# Exploring a minibinder's interface, swap by swap

The target is a thioesterase domain-containing protein from Bacteroidales.

Target sequence: MKLNTNNIQERIKDTLIETLNITFIESDDQTSLEAIMPVEKQLSQTMGVLHGGATISLAESVAGVGSNTLCAHDEQCFGMQISASHISSAKIGDVVRAIGTLQHKGRSTHVWNVDVFSETTRKLISSVRVTNAVVKKILYTKGK

Starting binder: SRIKEAIRKLYVILSRLNVAEKKVERALEESGGGDPADRELLATIQAMKKMVQELIKALKEAQ

Every structure here, like every gain, loss or neutral result, is a computational estimate rather than a measurement.

## 1. What does tyrosine in place of the binder's Lys23 do?

Prediction: The effect is strongly negative against the starting design, our first reference. Lys23, on the first helix, forms a salt bridge with target Glu40. Tyrosine lacks the charge for that pairing, which may be why no reliable binding pose emerges.

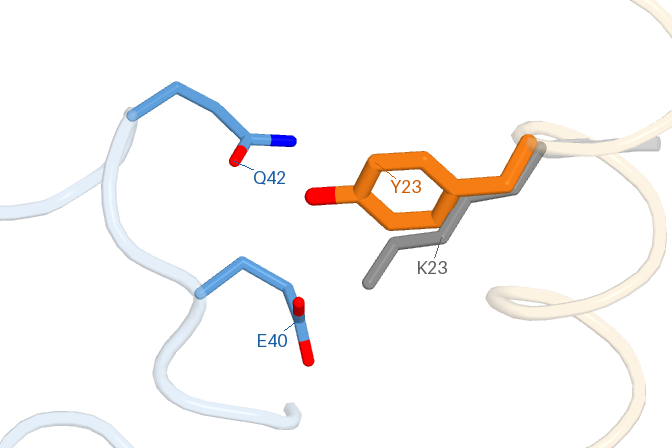
Tyrosine (orange) in place of Lys23 (gray), with target Glu40 and Gln42 (blue). These views use one predicted model apiece and draw its polar contacts as dashes; the text follows the consensus of the predictions, so the two can differ.

## 2. What about tryptophan, leucine and histidine in place of binder Arg8, Val19 and Lys22?

Prediction: The trio is computed to be highly unfavorable. In the reference, Arg8 pairs with target Glu34, Val19 rests against target Asn21, Pro38 and Glu40, and Lys22 hydrogen-bonds to target Asn21 and the Glu18 backbone. The variant cannot be placed with confidence, and no single swap can be blamed.

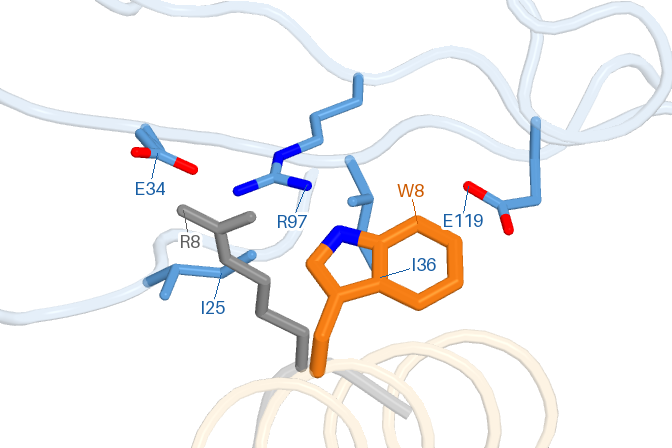
Tryptophan in place of Arg8, with target Glu34, Arg97 and Glu119.

## 3. Does arginine in place of binder Glu25 matter?

Prediction: The effect is neutral. Despite the charge reversal, neither side chain keeps in contact with the target.

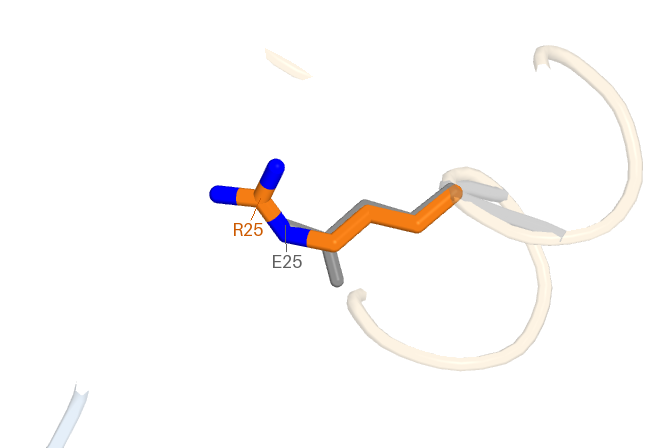
Arginine in place of Glu25, with the old binder overlaid on the new pose and no target residue close enough to show.

## 4. How does histidine fare in place of binder Ser15?

Prediction: This swap is very unfavorable. Ser15 lies against target Ile36 and Pro38, where a histidine ring may fit poorly. The variant's pose is too uncertain to confirm that.

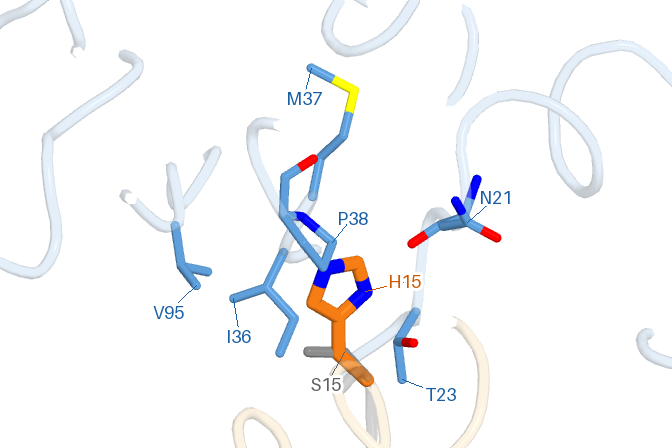
Histidine in place of Ser15, overlaid on the earlier pose, with target Ile36 and Pro38.

## 5. How does alanine fare in place of binder Ser15?

Prediction: The effect is positive, and this variant becomes the reference. Alanine touches the same target residues, Ile36 and Pro38. Both are nonpolar, so they probably suit a small methyl group better than serine's hydroxyl, which is costly to bury without a partner.

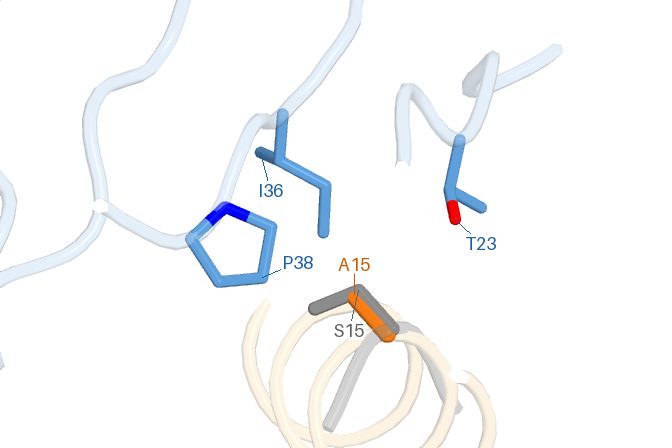
Alanine in place of Ser15, with target Thr23, Ile36 and Pro38.

## 6. What does arginine in place of binder Lys23 do?

Prediction: Little changes, and lysine stays. Arginine preserves the salt bridge to target Glu40, suggesting that either positive side chain will serve.

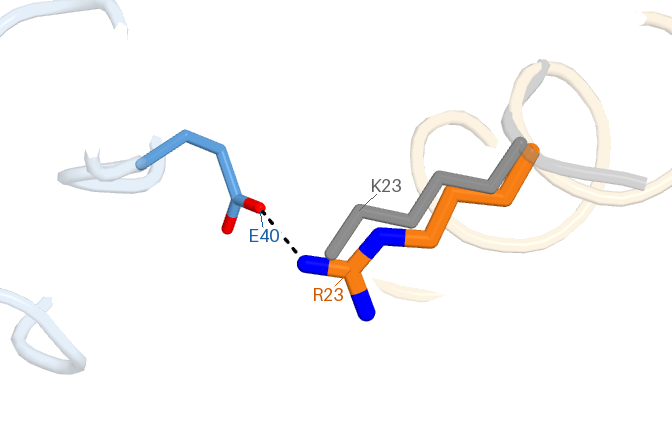
Arginine in place of Lys23, with target Glu40.

## 7. What happens with alanine in place of binder Val19?

Prediction: A large negative effect follows. Valine reaches target Asn21, Pro38 and Glu40, while alanine reaches only Asn21. Binder Lys23 also loses its salt bridge, so valine's bulk may help seat the next turn of the helix.

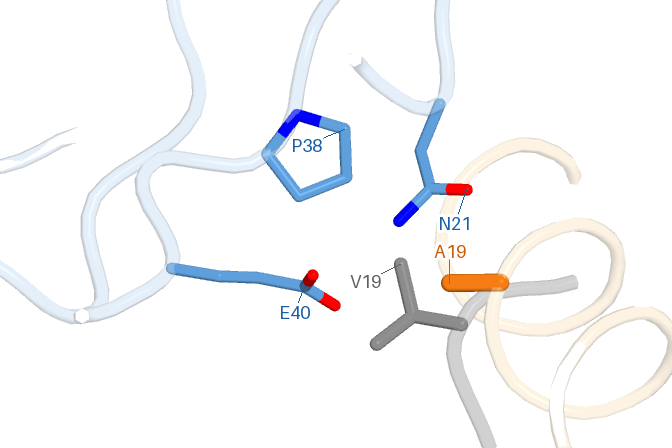
Alanine in place of Val19, with target Asn21, Pro38 and Glu40.

## 8. What about glutamate, glutamine and valine in place of binder Arg16, Val19 and Lys23?

Prediction: Together they are strongly unfavorable. Arg16's hydrogen bond to the target's Gly93 backbone disappears, as does Lys23's salt bridge. The binder adopts a different pose, with Glu16 pairing with target Arg97, Gln19 leaning on that same residue, and Val23 finding no lasting partner.

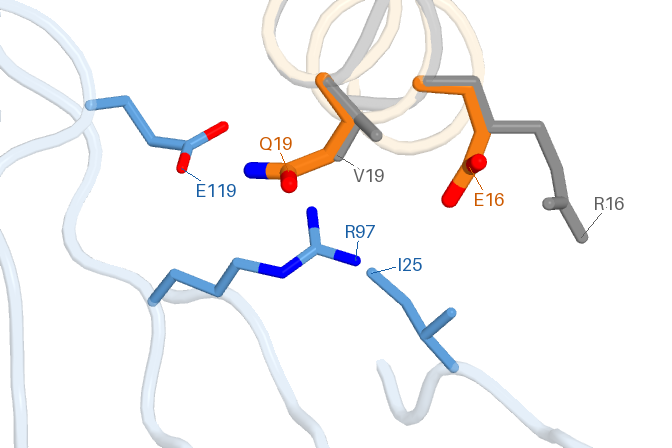
Glutamine and glutamate in place of Val19 and Arg16, with target Arg97 and the old binder overlaid on the new pose.

## 9. What about glutamate, asparagine and alanine in place of binder Tyr11, Lys22 and Glu30?

Prediction: The set is computed to be favorable, and all three swaps enter the reference. Glu11 keeps tyrosine's contact with target Ile25 and adds a salt bridge to target Arg97. Binder Arg8 stops leaning on Arg97 and pairs with target Glu119.

Asn22 retains the hydrogen bond to target Asn21 but drops the one to Glu18, while binder position 30 stays out of contact. Better charge matching plausibly explains the gain, though no swap is tested alone.

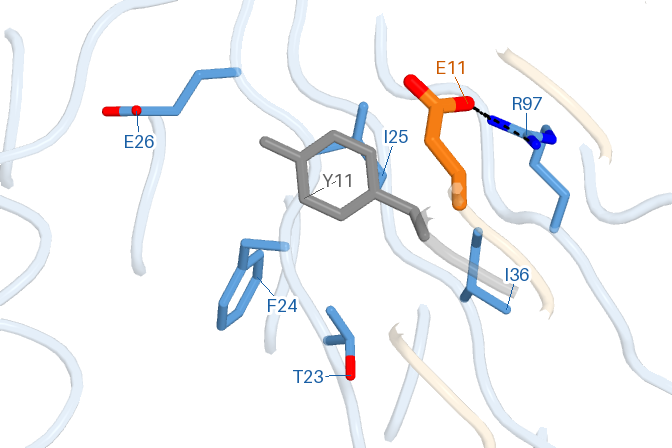
Glutamate in place of Tyr11, with target Ile25 and Arg97.

## 10. How do asparagine, valine and arginine fare in place of binder Val12, Ile13 and Glu25?

Prediction: Their combined effect is negative. Val12 now nestles against target Val95 and Glu119, which the polar Asn12 only grazes. That looser fit is a likely cause, since binder position 13 makes no sustained contact and Arg25 merely brushes target Glu18.

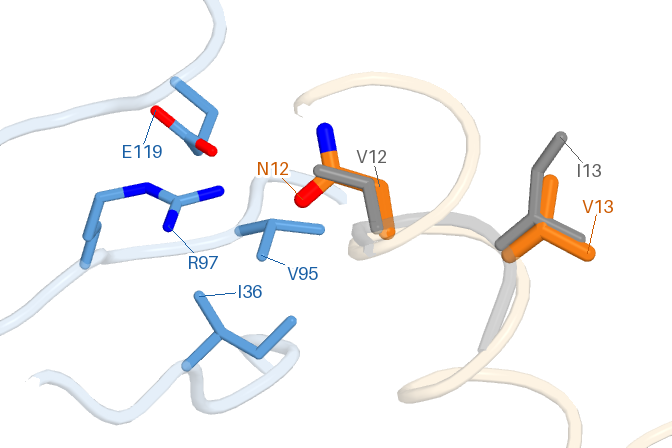
Asparagine and valine in place of Val12 and Ile13, with target Val95 and Glu119.

## 11. How do lysine, arginine and glutamate fare in place of binder Glu21, Glu25 and Ala58?

Prediction: The effect is positive, making this the new reference. Glu25 sits near a like charge, target Glu18, whereas Arg25 forms salt bridges with both Glu18 and target Asp14, despite lying against the target's positive Lys13. Binder Leu14 and Asn22 also gain packing against target Thr23 and Glu18, respectively.

Lys21 only skims target Gln9, and Glu58, on the second helix, has no regular partner. Arg25 looks influential, but it forms no such bridges in variants 3 and 10, so its value seems to depend on the surrounding sequence.

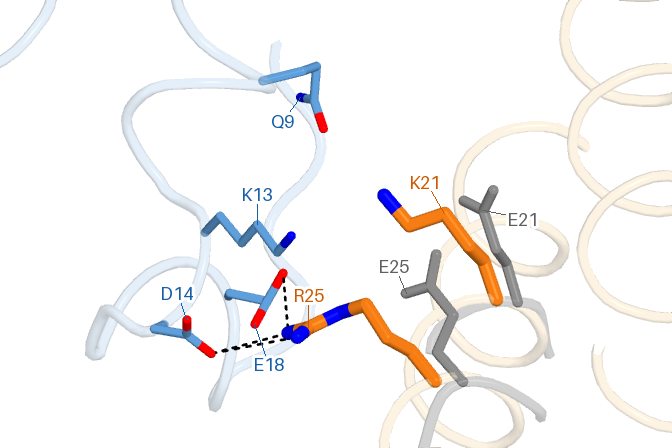
Arginine and lysine in place of Glu25 and Glu21, with target Gln9, Lys13, Asp14 and Glu18.

## 12. What about tyrosine, glutamate and aspartate in place of binder Arg8, Arg16 and Val19?

Prediction: This variant is highly unfavorable, with no dependable pose. It removes the arginines that engage target Glu119 and Gly93. It also puts an acid where valine meets target Glu40, possibly adding repulsion.

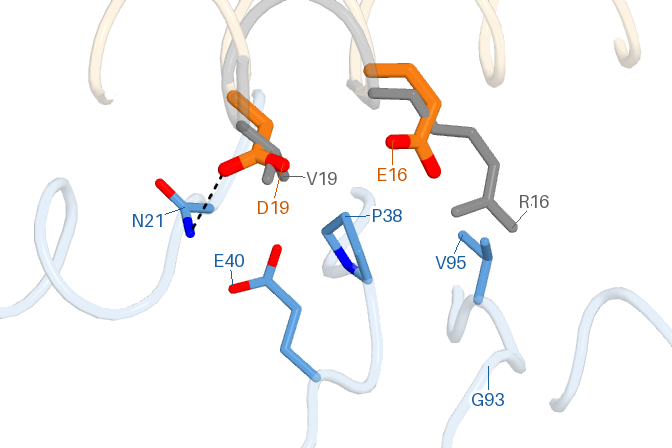
Aspartate and glutamate in place of Val19 and Arg16, with target Pro38, Glu40 and Gly93.

## 13. What does glutamine in place of binder Arg16 do?

Prediction: The effect is negative. Glutamine settles against target Pro38 and gives up the hydrogen bond to the target's Gly93 backbone, perhaps because it lacks arginine's reach.

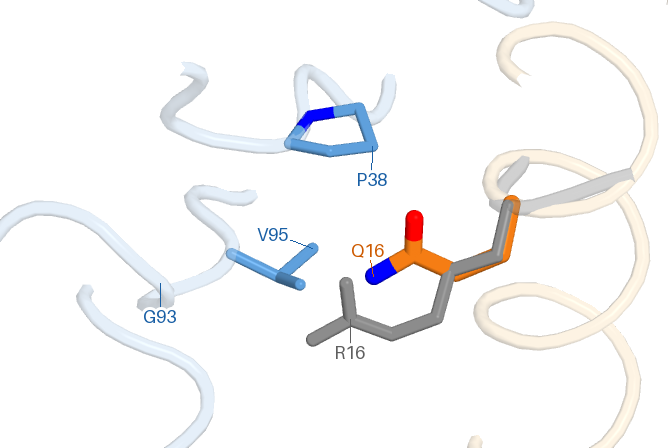
Glutamine in place of Arg16, with target Pro38, Gly93 and Val95.

## 14. What does arginine in place of binder Lys23 do in the current reference?

Prediction: The result is again neutral. Both residues pair with target Glu40, and lysine is retained.

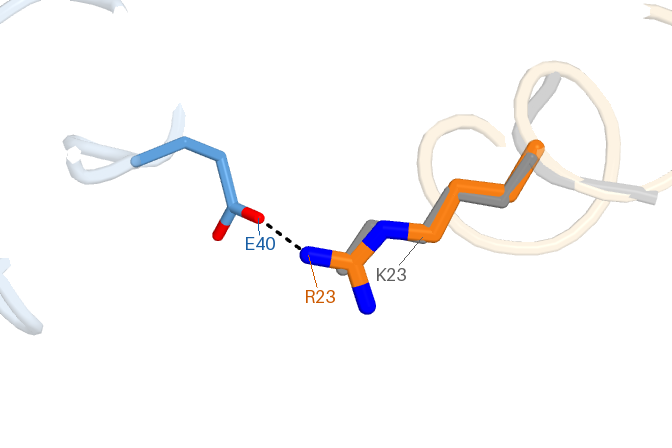
Arginine in place of Lys23, beside target Glu40.

## 15. What about asparagine, glutamine and arginine in place of binder Val12, Arg16 and Gln53?

Prediction: The combination is computed to be unfavorable. Asn12 trades valine's packing for a hydrogen bond to target Glu119, Gln16 again misses target Gly93, and Arg53 makes only glancing contacts. Binder Val19 also slips off target Glu40. New links from binder Asn18 to the target's Ile22 backbone and from binder Lys21 to target Glu18 apparently cannot compensate.

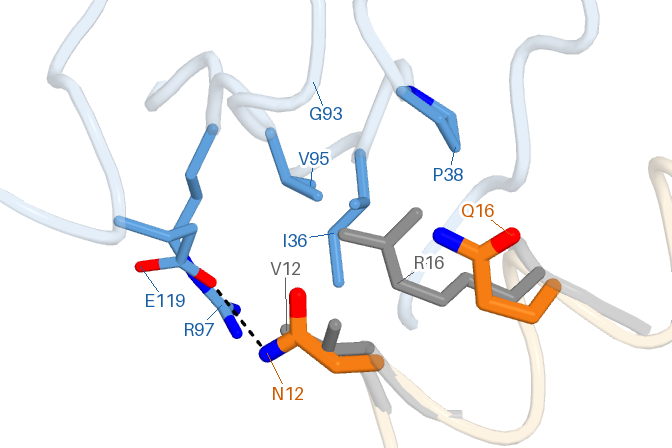
Asparagine and glutamine in place of Val12 and Arg16, with target Pro38, Gly93 and Glu119.

## 16. What happens with aspartate, leucine and alanine in place of binder Glu11, Ala15 and Lys23?

Prediction: The net effect is negative. Asp11 preserves glutamate's contacts, but Ala23 forfeits the bridge to target Glu40. Leu15 extends its packing to target Thr23, Met37 and Val95, while binder Val12, Arg16 and Val19 lose touch with target Glu119, Gly93 and Pro38, respectively. The larger side chain may be propping its neighbors away.

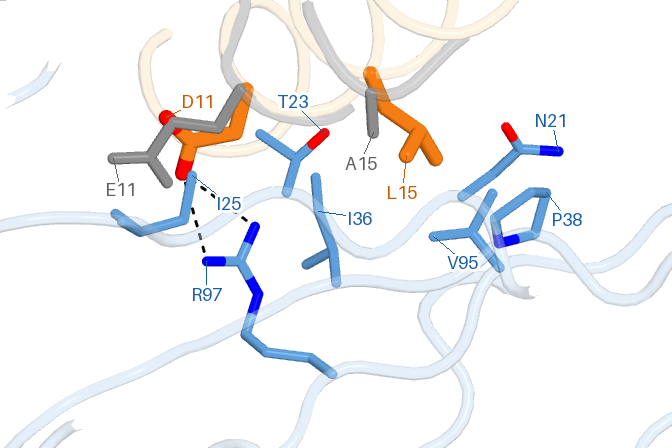
Leucine and aspartate in place of Ala15 and Glu11, with target Ile36, Pro38 and Arg97.

## 17. How do glutamine, tryptophan and isoleucine fare in place of binder Arg8, Glu11 and Val12?

Prediction: They prove strongly unfavorable. Trp11 lies against target Ile25 and Ile36, and Ile12 keeps valine's contacts. However, the salt bridges to target Arg97 and Glu119 vanish, along with binder Lys60's hydrogen bond to the target's Glu26 backbone. Nonpolar bulk seems a poor substitute for charge pairing here.

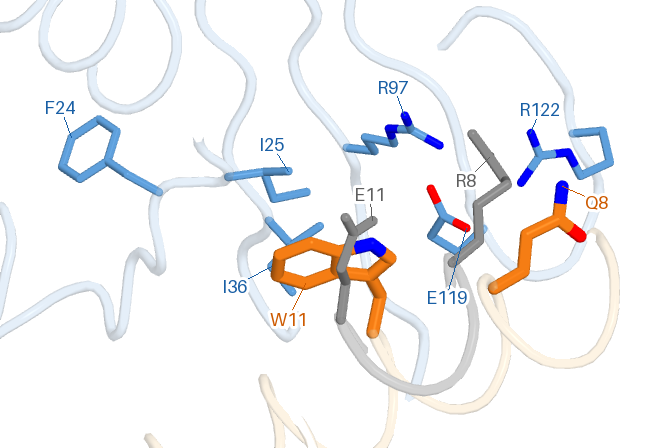
Tryptophan and glutamine in place of Glu11 and Arg8, with target Ile25, Arg97 and Glu119.

## 18. What about tyrosine, serine and aspartate in place of binder Arg8, Asn18 and Arg25?

Prediction: The effect is sharply negative. Tyr8 rests on target Arg97 without bridging to Glu119, Ser18 loses asparagine's hydrogen bond to target Thr23, and Asp25 leaves target Asp14 and Glu18. Binder Leu14 and Asn22 shed packing too, so the cost may be spread along the helix.

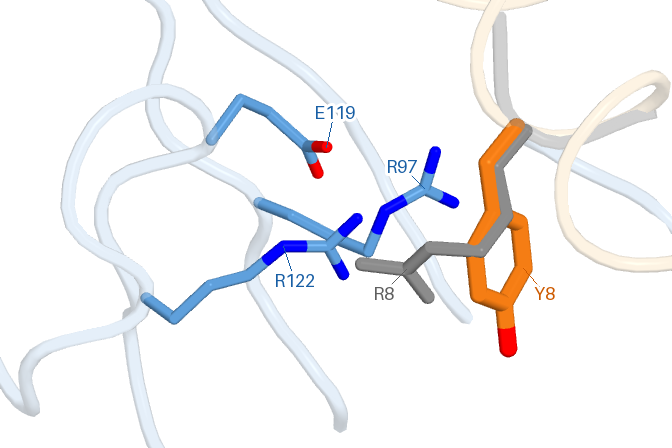
Tyrosine in place of Arg8, with target Arg97, Glu119 and Arg122.

## 19. Does arginine in place of binder Gln53 matter?

Prediction: The swap is essentially neutral and is not kept. Gln53, on the second helix, has no persistent target contact, and arginine only brushes target Thr5.

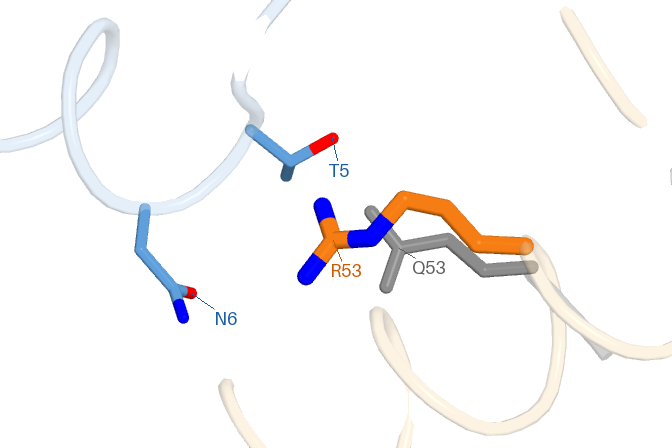
Arginine in place of Gln53, with target Thr5 and Asn6.

## What does this target want from a binder?

The best design is variant 11, computed to be far more favorable than the start, with a confidently modelled interface. It carries Glu11, Ala15, Lys21, Asn22, Arg25, Ala30 and Glu58.

Final binder: SRIKEAIRKLEVILARLNVAKNKVRRALEASGGGDPADRELLATIQAMKKMVQELIKELKEAQ

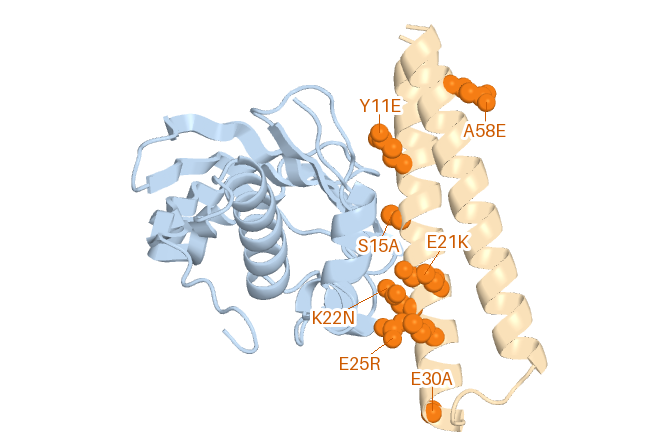
The final complex, with the target pale blue, the binder pale orange and side chains changed from the start as orange spheres.

The predictions favor an interface carried by the binder's first helix, with a closely fitted nonpolar center: little Ala15 against target Ile36 and Pro38, and bulkier Val19 against target Asn21, Pro38 and Glu40. Alongside, they favor Arg16 reaching the target's Gly93 backbone, and lysine or arginine at binder position 23 facing target Glu40.

With less certainty, because the evidence comes from combined swaps, they favor a nonpolar Val12 and complementary charges on the flanks: binder Arg8 for target Glu119, Glu11 for target Arg97, and Arg25 for target Asp14 and Glu18. The amides of binder Asn18 and Asn22 supply hydrogen bonds to target Thr23 and Asn21.

On the binder, the predictions argue against bulk at position 15, shrinking Val19, shortening Arg16, making position 12 polar, and trading salt bridges for aromatic rings.